# Substitutions in a minibinder against HAUS augmin like complex subunit 7

The target was HAUS augmin like complex subunit 7 from Metatheria (the marsupials), possibly represented by just one domain.

Target sequence: GEGGKDSHLSLEALRVLDRLKIINCPFLKGLYKSKRKTAKQFLCTPSNYRLDILAWLFARLYPPFEESFETWQESNAEEKIIDLTMLGHELMLCGPDDHDLIQGCTQGKRQLGFIHEAINRIESLSSELSDKSARSSVVRRAPVDCFHQVPPDFPSRARKL

The site was largely helical and spanned three stretches of the target: Leu61 to Ser68, Asp83 to Asp98, and Arg110 to Glu128. It mixed hydrophobic side chains with many acidic ones. The binder was a helical protein of 66 residues.

Starting design: MSPLQQALEVLRQQREAFLAEQGVDLSEYAENPGSEPSPEAREALRAFAIYIAENTEVFRERLRRQ

Predicted starting complex, target first:
């Protein structure tokens, strides 16, 4: 096998995982609850946890989807993948028929690049909103609700409360 | 039409309106989003994300009317 290629992919998966933690993605507990999966296995192969991560990222980019999240989450796997592919396409994150990408069946490099791009766009929003709202420095700790915990970009939470 | 399909249709209509106003041809990227976008395309994609964020309440109001 390609030992160097596999090590690079594993390192990149750890970077994506760290980025997901930084933006407060709530669906990372699947890594700890199920088997001791590597970051690569967790992010790059099919699972319901992975689909929840993608749906969450998409809801950060299209907030009206938040109101349909539970209905989507309760649908069957085929419907979940079809719906997320349509949403991803309209967000210009994937092609209209990229079901294999959404499902987690493409090469790991493609999977991680896709997730990186979604995070890049989310981070652009945080940076832009922070710049426009320079006077808005209030940090709020929301209840456990994955969509009401979209914090503004801030340098340190410990210094304020 | 389900609430999810309605939300997707609103997004699709806004995507079309945004692309029509941009004057930047994103068709090549839209057909192959996995590729590395040009600096011009990347800026437009960033602008689209901001456009959605700034117009979220408009999107929600349209969905309520449906």
């Amino acid at each position: 096998g390609e030992g160097g290629k596999d090590s690079h992919l594993s390192l990149e998966a750890l970077r994506v995982l760290d980025r997901l933690k930084i933006i407060n993605c709530p669906f990372l507990k699947g890594l700890y609850k199920s088997k001791r999966k590597t970051a690569k296995q967790f992010l790059c192969t099919p699972s319901n946890y992975r689909l929840d991560i993608l749906a969450w990222l998409f809801a950060r980019l299209y907030p009206p989807f938040e109101e349909s999240f539970e209905t989507w989450q309760e649908s069957n796997a085929e419907e979940k993948i079809i719906d997320l592919t349509m949403l991803g396409h309209e967000l210009m994150l994937c092609g209209p028929d990229d079901h294999d990408l959404i499902q987690g069946c493409t090469q790991g490099k493609r999977q991680l690049g896709f997730i990186h791009e979604a995070i890049n766009r989310i981070e652009s929003l945080s940076s832009e909103l922070s710049d426009k709202s320079a006077r808005s420095s209030v940090v709020r700790r929301a209840p456990v609700d994955c969509f009401h915990q979209v914090p503004p970009d801030f340098p340190s939470r410990a210094r304020k409360l | 039409m389900s609430p999810l399909q309605q939300a997707l249709e609103v997004l699709r209509q806004q995507r079309e309106a945004f692309l029509a106003e941009q004057g930047v041809d994103l068709s090549e990227y839209a057909e192959n989003p996995g590729s590395e976008p040009s600096p011009e395309a990347r800026e437009a994609l960033r602008a689209f994300a901001i456009y959605i964020a700034e117009n979220t309440e408009v999107f929600r109001e349209r969905l309520r009317r449906q």

All structures and outcomes here were computed, and none was confirmed by experiment. Each round was built on the running best and compared with it.

## Round 1: L4V

L4V reduced predicted binding. In binder helix 1, Leu4 had packed against target Phe65, Ser68, Trp72 and Asp83. Valine kept the last two but exchanged Phe65 and Ser68 for Thr71, suggesting that the shorter, branched side chain filled this spot less well. The starting design remained the running best.

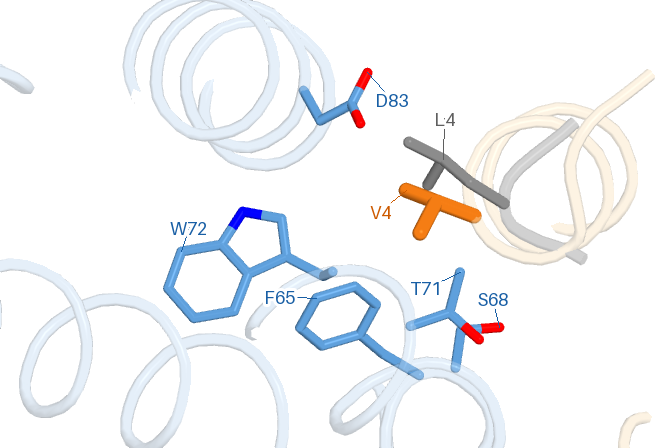
L4V near target Phe65, Ser68, Thr71, Trp72 and Asp83, with the old binder overlaid on the new pose, the old side chain gray, the new one orange and target residues blue. Dashes in these pictures mark polar contacts in a single prediction; only those that persist from model to model count as bonds in the text.

## Round 2: L45E/I50Y

L45E/I50Y, both in binder helix 3, was expected to reduce affinity greatly and was discarded. Glu45 still touched target Met92 and turned leucine's packing on target Arg121 into a salt bridge. Tyr50 added target Leu125 to isoleucine's contact with Glu128. However, the binder shifted and its Arg46 lost target Ser124 and Glu128. Neither substitution could be blamed individually.

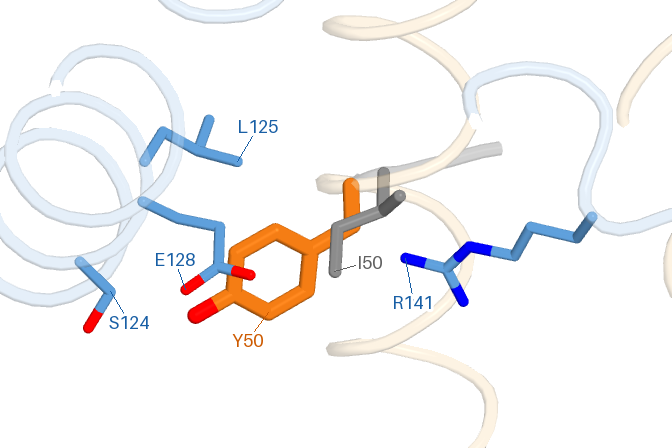
I50Y with target Ser124, Leu125, Glu128 and Arg141.

## Round 3: L8D/L45I

With L8D/L45I, predicted binding fell, and the pair was dropped. Leu8 in binder helix 1 had rested on target Met86 and Leu87. Aspartate lost Leu87 and brought a negative charge close to target Glu90, whereas Ile45 kept leucine's partners. Lost packing and repulsion at position 8 seemed the likelier cause, though this was not isolated.

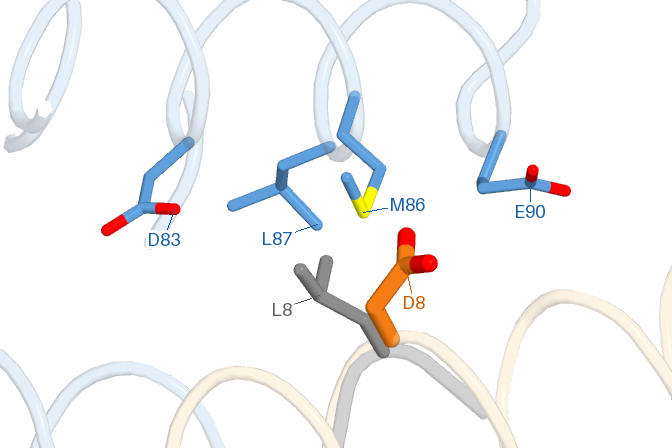
L8D with target Asp83, Met86, Leu87 and Glu90.

## Round 4: L45A

L45A left predicted binding essentially unchanged. Alanine still touched target Met92 but no longer reached Arg121, and in the shifted pose binder Ala53 met target Leu125. A large side chain at position 45 appeared dispensable, but with no gain, leucine stayed.

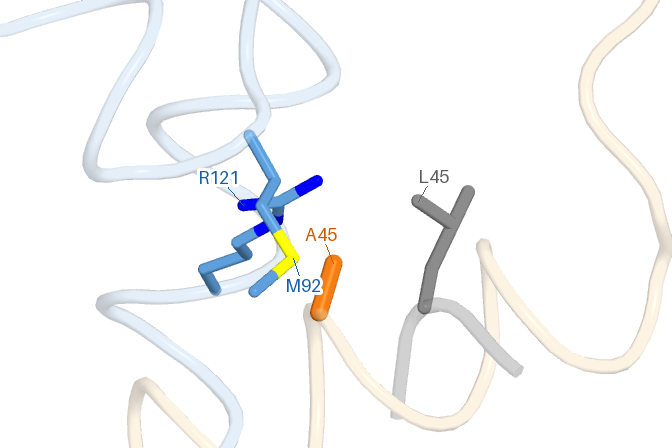
L45A with target Met92 and Arg121.

## Round 5: I50R

I50R was expected to enhance affinity and became the running best. Isoleucine had merely packed against target Glu128, while arginine formed a salt bridge with it. Matching that charge plausibly outweighed the proximity of target Lys132 and the loss of the bridges from binder Arg46 to Glu128 and binder Glu54 to Lys132.

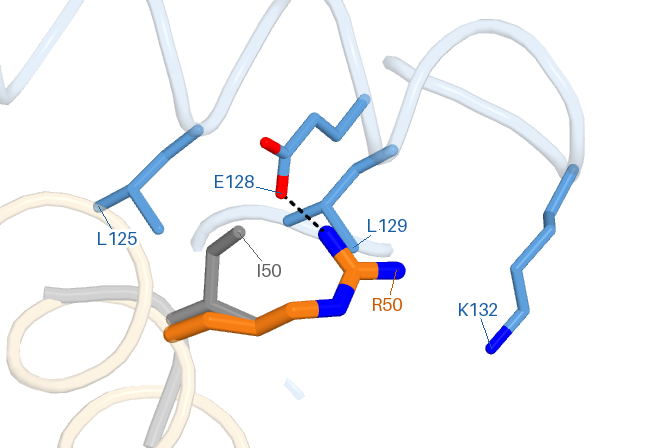
I50R with target Leu125, Glu128, Leu129 and Lys132.

## Round 6: A7N/R12Q

A7N/R12Q, in binder helix 1, reduced predicted binding and was not kept. Asn7 preserved alanine's backbone hydrogen bond to target Tyr62 and added further hydrogen bonding and packing there. Gln12 still lay against target Glu90, but without arginine's complementary charge. Binder Leu4 and Arg60 also lost target Ser68 and Pro63, respectively. The two substitutions' effects could not be separated.

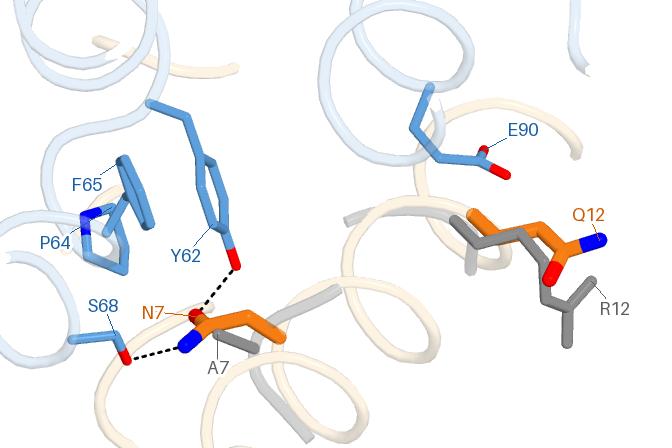
A7N/R12Q with target Tyr62, Pro64, Phe65, Ser68 and Glu90.

## Round 7: Y29F

Y29F made no appreciable difference to predicted binding. In binder helix 2, Tyr29 had hydrogen-bonded to target Arg121 and the backbone of target Met92. Phenylalanine, lacking the hydroxyl, packed on target Glu117 instead. Those bonds apparently added little, or the new packing compensated. Tyrosine was retained.

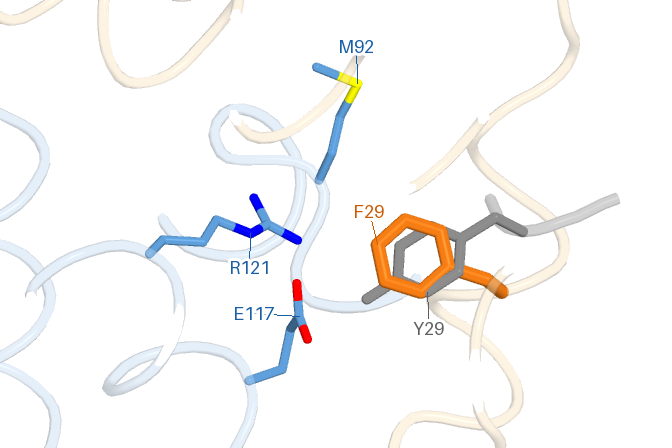
Y29F with target Met92, Glu117 and Arg121, the old binder overlaid on the new pose.

## Round 8: L11G

L11G caused a large drop in predicted binding and was rejected. Leu11 in binder helix 1 had nestled among target Tyr62, Glu90 and Leu91, and glycine only grazed the first two. The binder moved, losing the hydrogen bond from its Ala7 to target Tyr62. Leucine probably served as a hydrophobic anchor, and glycine may also have destabilized the helix.

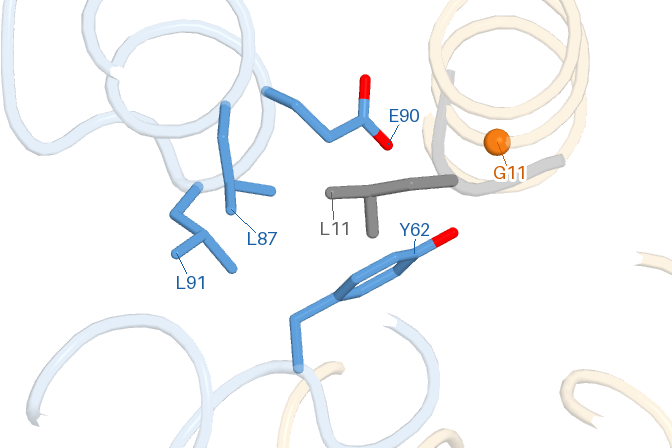
L11G with target Tyr62, Leu87, Glu90 and Leu91.

## Round 9: L45M/A53K

For L45M/A53K, in binder helix 3, the prediction was weaker binding, so the running best stood. Met45 kept target Met92 and Arg121, and Lys53 kept target Leu125. Nearby, binder Arg46 lost target Ser124 and binder Ala49 lost Leu125. Crowding by lysine was one possibility, but the pair left the cause open.

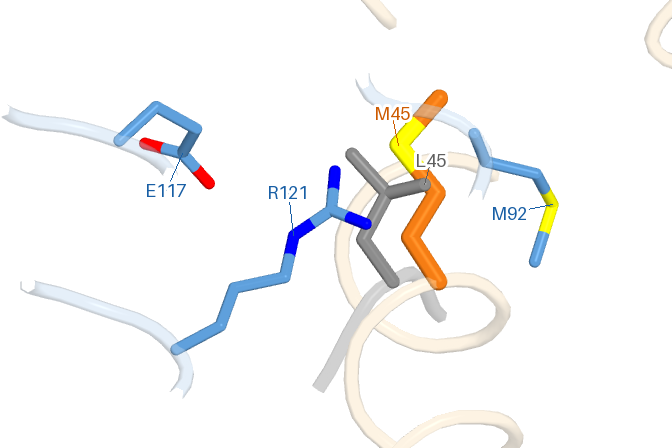
L45M with target Met92, Glu117 and Arg121.

## Round 10: A53V/E54D

A53V/E54D was expected to reduce affinity sharply and was set aside. Val53 added target Pro63 to alanine's contact with Leu125, and neither residue at binder position 54 had a stable partner. The salt bridge from binder Arg50 to target Glu128 disappeared. Both new residues favor helices less than those they replaced, which may have disturbed helix 3.

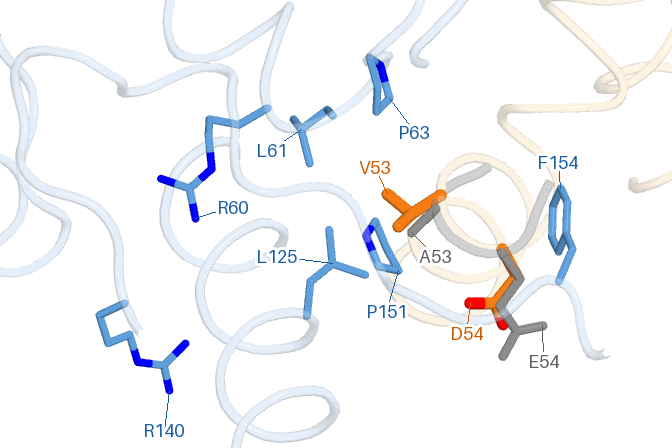
A53V/E54D with target Arg60, Leu61, Pro63, Leu125, Arg140, Pro151 and Phe154.

## Round 11: P37N/R50N

After P37N/R50N, predicted binding was much reduced, and the pair was abandoned. Pro37, in a binder loop, had only brushed target Glu117, and asparagine found no lasting contact. The short, neutral Asn50 gave up the salt bridge and scarcely reached target Leu125 and Glu128. That loss fitted round 5, although the loop change may have contributed.

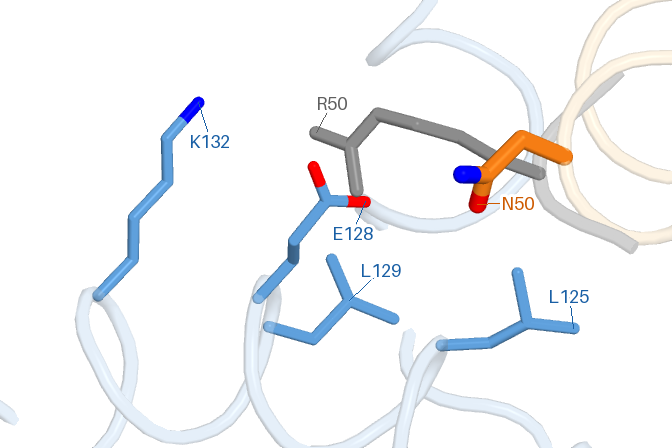
R50N with target Leu125, Glu128, Leu129 and Lys132.

## Round 12: E57M

E57M lowered predicted affinity and was not carried forward. Glu57 in binder helix 3 had no persistent partner, and methionine just skimmed target Arg135. The pose changed, and binder Arg60 lost its salt bridges to target Glu66 and Glu67, so the cost may have been indirect.

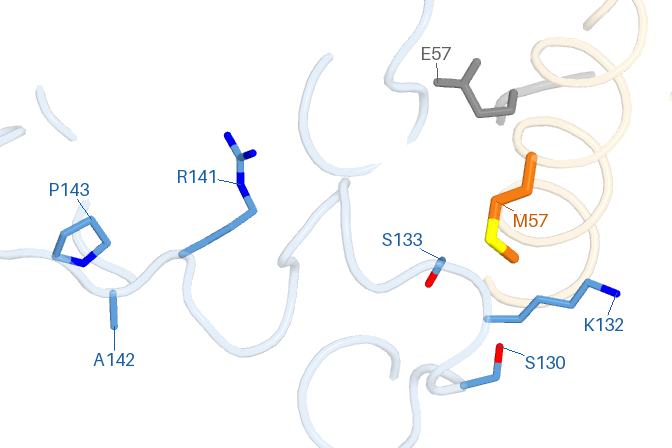
E57M with target Ser130, Lys132, Ser133, Arg141, Ala142 and Pro143.

## Round 13: R15F/Y29F

R15F/Y29F greatly reduced predicted binding and was discarded. Arg15 in binder helix 1 had lain against target Glu90 and Met92, but the variant could not be placed reliably, so its contacts were unknown. Since Y29F alone had been neutral, suspicion fell on replacing a flexible, positive side chain with a rigid ring beside Glu90. A combined effect remained possible.

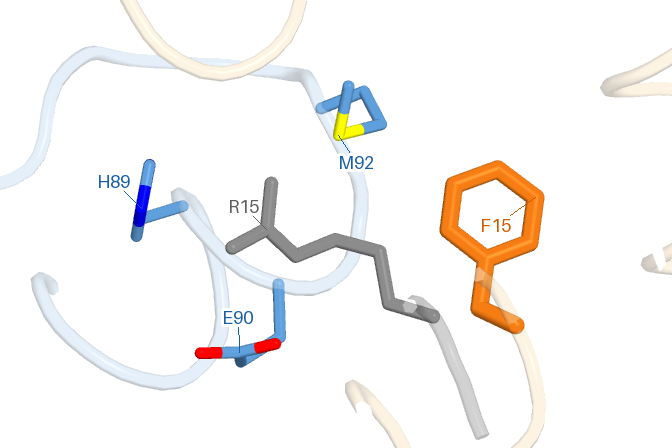
R15F with target His89, Glu90 and Met92.

## Round 14: P37L/R60K

P37L/R60K improved predicted binding, and both substitutions joined I50R in the running best. Leu37 lightly touched target Met92 and Arg121 in place of Glu117. In binder helix 3, Lys60 kept arginine's packing on target Pro63 and Pro64 and its salt bridge to Glu66, but lost the Glu67 bridge and a hydrogen bond to the Pro63 backbone.

The binder also resettled, with its Arg15 hydrogen-bonding to the backbone of target Glu90 and its Leu63 packing on target Pro64. The gain may have come from this new seating, and neither substitution could be credited alone.

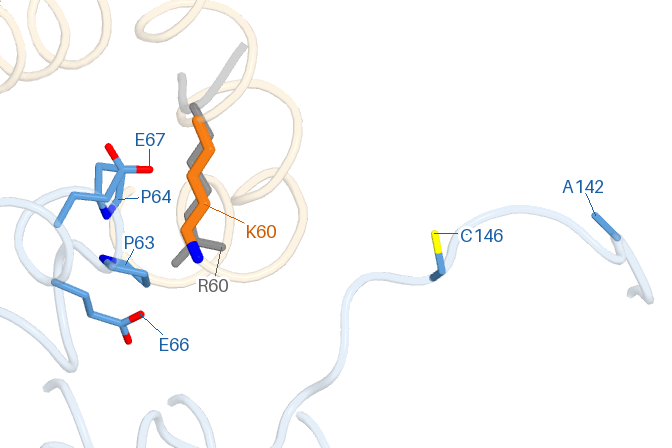
R60K with target Pro63, Pro64, Glu66, Glu67, Ala142 and Cys146.

## Round 15: S35V

S35V was expected to reduce affinity substantially, and serine stayed. Neither residue at this binder loop position made a stable contact with the target, yet the pose shifted. The contacts did not explain the result, though branched valine might have altered the loop's shape.

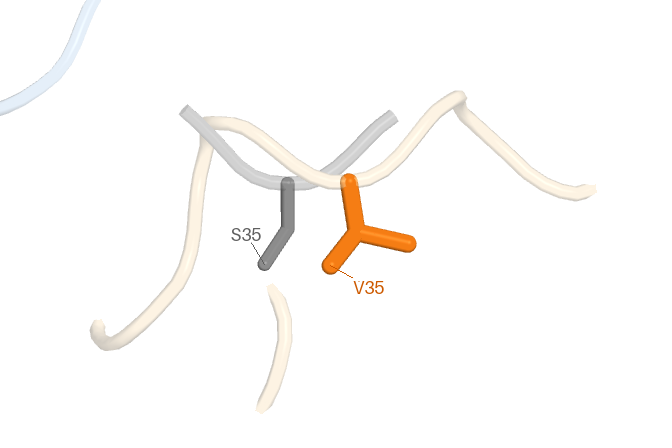
S35V, with no target residue near enough to be drawn.

## Round 16: L4V/L26P

L4V/L26P weakened predicted binding severely and was dropped. Val4 again traded target Phe65 and Ser68 for Thr71, here also touching Trp72. In a binder loop, Leu26 had packed on target Met92, a contact that proline failed to hold. The binder moved, and its Arg42 lost the salt bridge to target Glu117. Either substitution could have contributed.

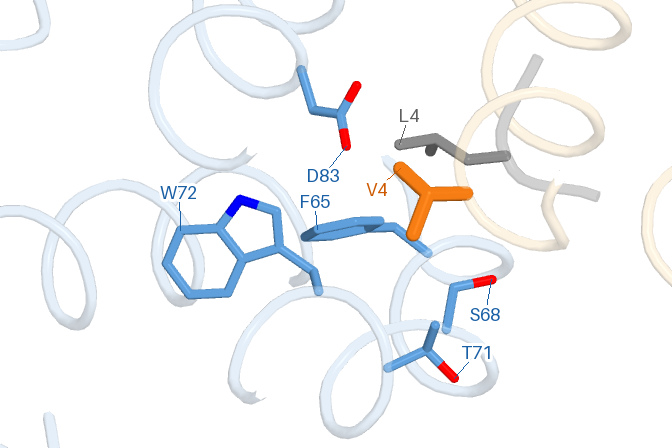
L4V with target Phe65, Ser68, Thr71, Trp72 and Asp83.

## Round 17: L4V

L4V, alone on the newer running best, produced a large loss in predicted binding and was rejected. Valine touched target Ser68, Thr71, Trp72 and Asp83 in a shifted pose, but missed Phe65, as it had in rounds 1 and 16. Leucine's reach to that ring was probably what mattered, and a large loss evidently did not require L26P.

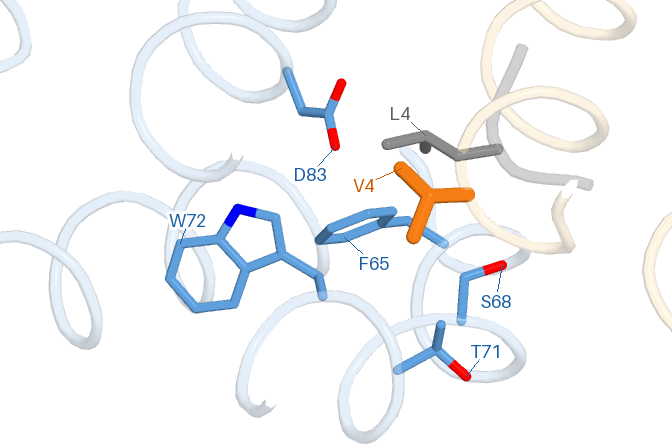
L4V with target Phe65, Ser68, Thr71, Trp72 and Asp83.

## Round 18: P33D

With P33D, expected affinity fell steeply, so proline was kept. Pro33, in a binder loop, had rested on target Gly95. Aspartate touched target Cys94 and bridged to Arg110, but sat near the like charge of Asp98. The binder shifted, and its Ala7, Leu11 and Arg15 lost target Tyr62, Leu91 and Met92, respectively. Losing proline's rigidity may have unseated these distant contacts.

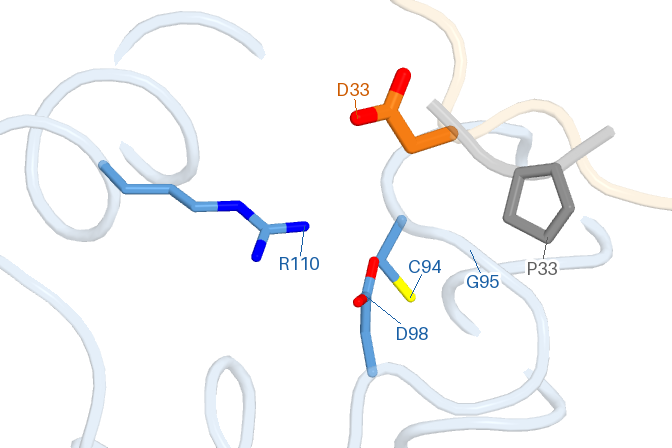
P33D with target Cys94, Gly95, Asp98 and Arg110, the old binder overlaid on the new pose.

## Round 19: L8I/P33D

L8I/P33D strongly reduced predicted binding and was not adopted. Ile8 preserved leucine's packing on target Met86 and Leu87. Asp33 again moved to target Cys94, this time without either charge interaction, and the same helix 1 contacts vanished. That pointed to loop shape more than repulsion. P33D alone had sufficed for a large loss, so L8I could not be judged.

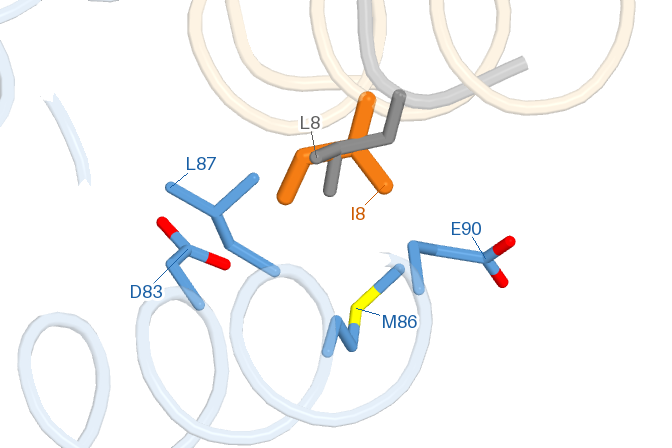
L8I with target Asp83, Met86, Leu87 and Glu90.

## The final design

The best design overall was P37L/I50R/R60K, from round 14. Its interface was modelled with confidence, and its predicted binding was far better than that of the start.

Final design: MSPLQQALEVLRQQREAFLAEQGVDLSEYAENPGSELSPEAREALRAFARYIAENTEVFKERLRRQ

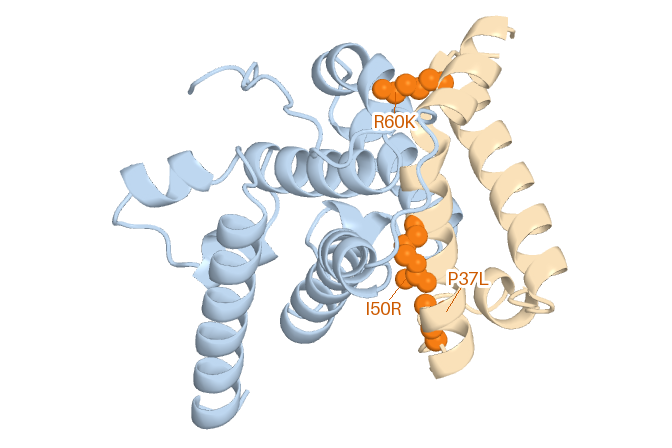
The whole final complex, with the target pale blue, the binder pale orange and side chains that differ from the start as orange spheres.

## What this target wants from a binder

The predictions favored a hydrophobic face on binder helix 1, with Leu4 reaching target Phe65 and Leu11 lying between target Tyr62 and Leu91. Leu8, on target Met86 and Leu87, completed that face, although it was never changed alone.

They also favored long, positive side chains beside the target's glutamates: binder Arg12 and Arg15 at Glu90, Arg42 at Glu117, Arg50 at Glu128 and Lys60 at Glu66. Only Arg50 had its benefit isolated, and in the final pose it packed on target Leu125 and Glu128 without the earlier salt bridge. Binder positions 45 and 29 were more forgiving, accepting alanine and phenylalanine, respectively.

The predictions argued against shortening binder Leu4 or Leu11, putting aspartate at 33 or valine at 35 in the loop, or methionine at 57. Less certainly, they disfavored an acid at binder position 8 and an aromatic ring at 15. A new salt bridge or extra packing did not ensure better predicted binding, especially when established contacts were lost elsewhere.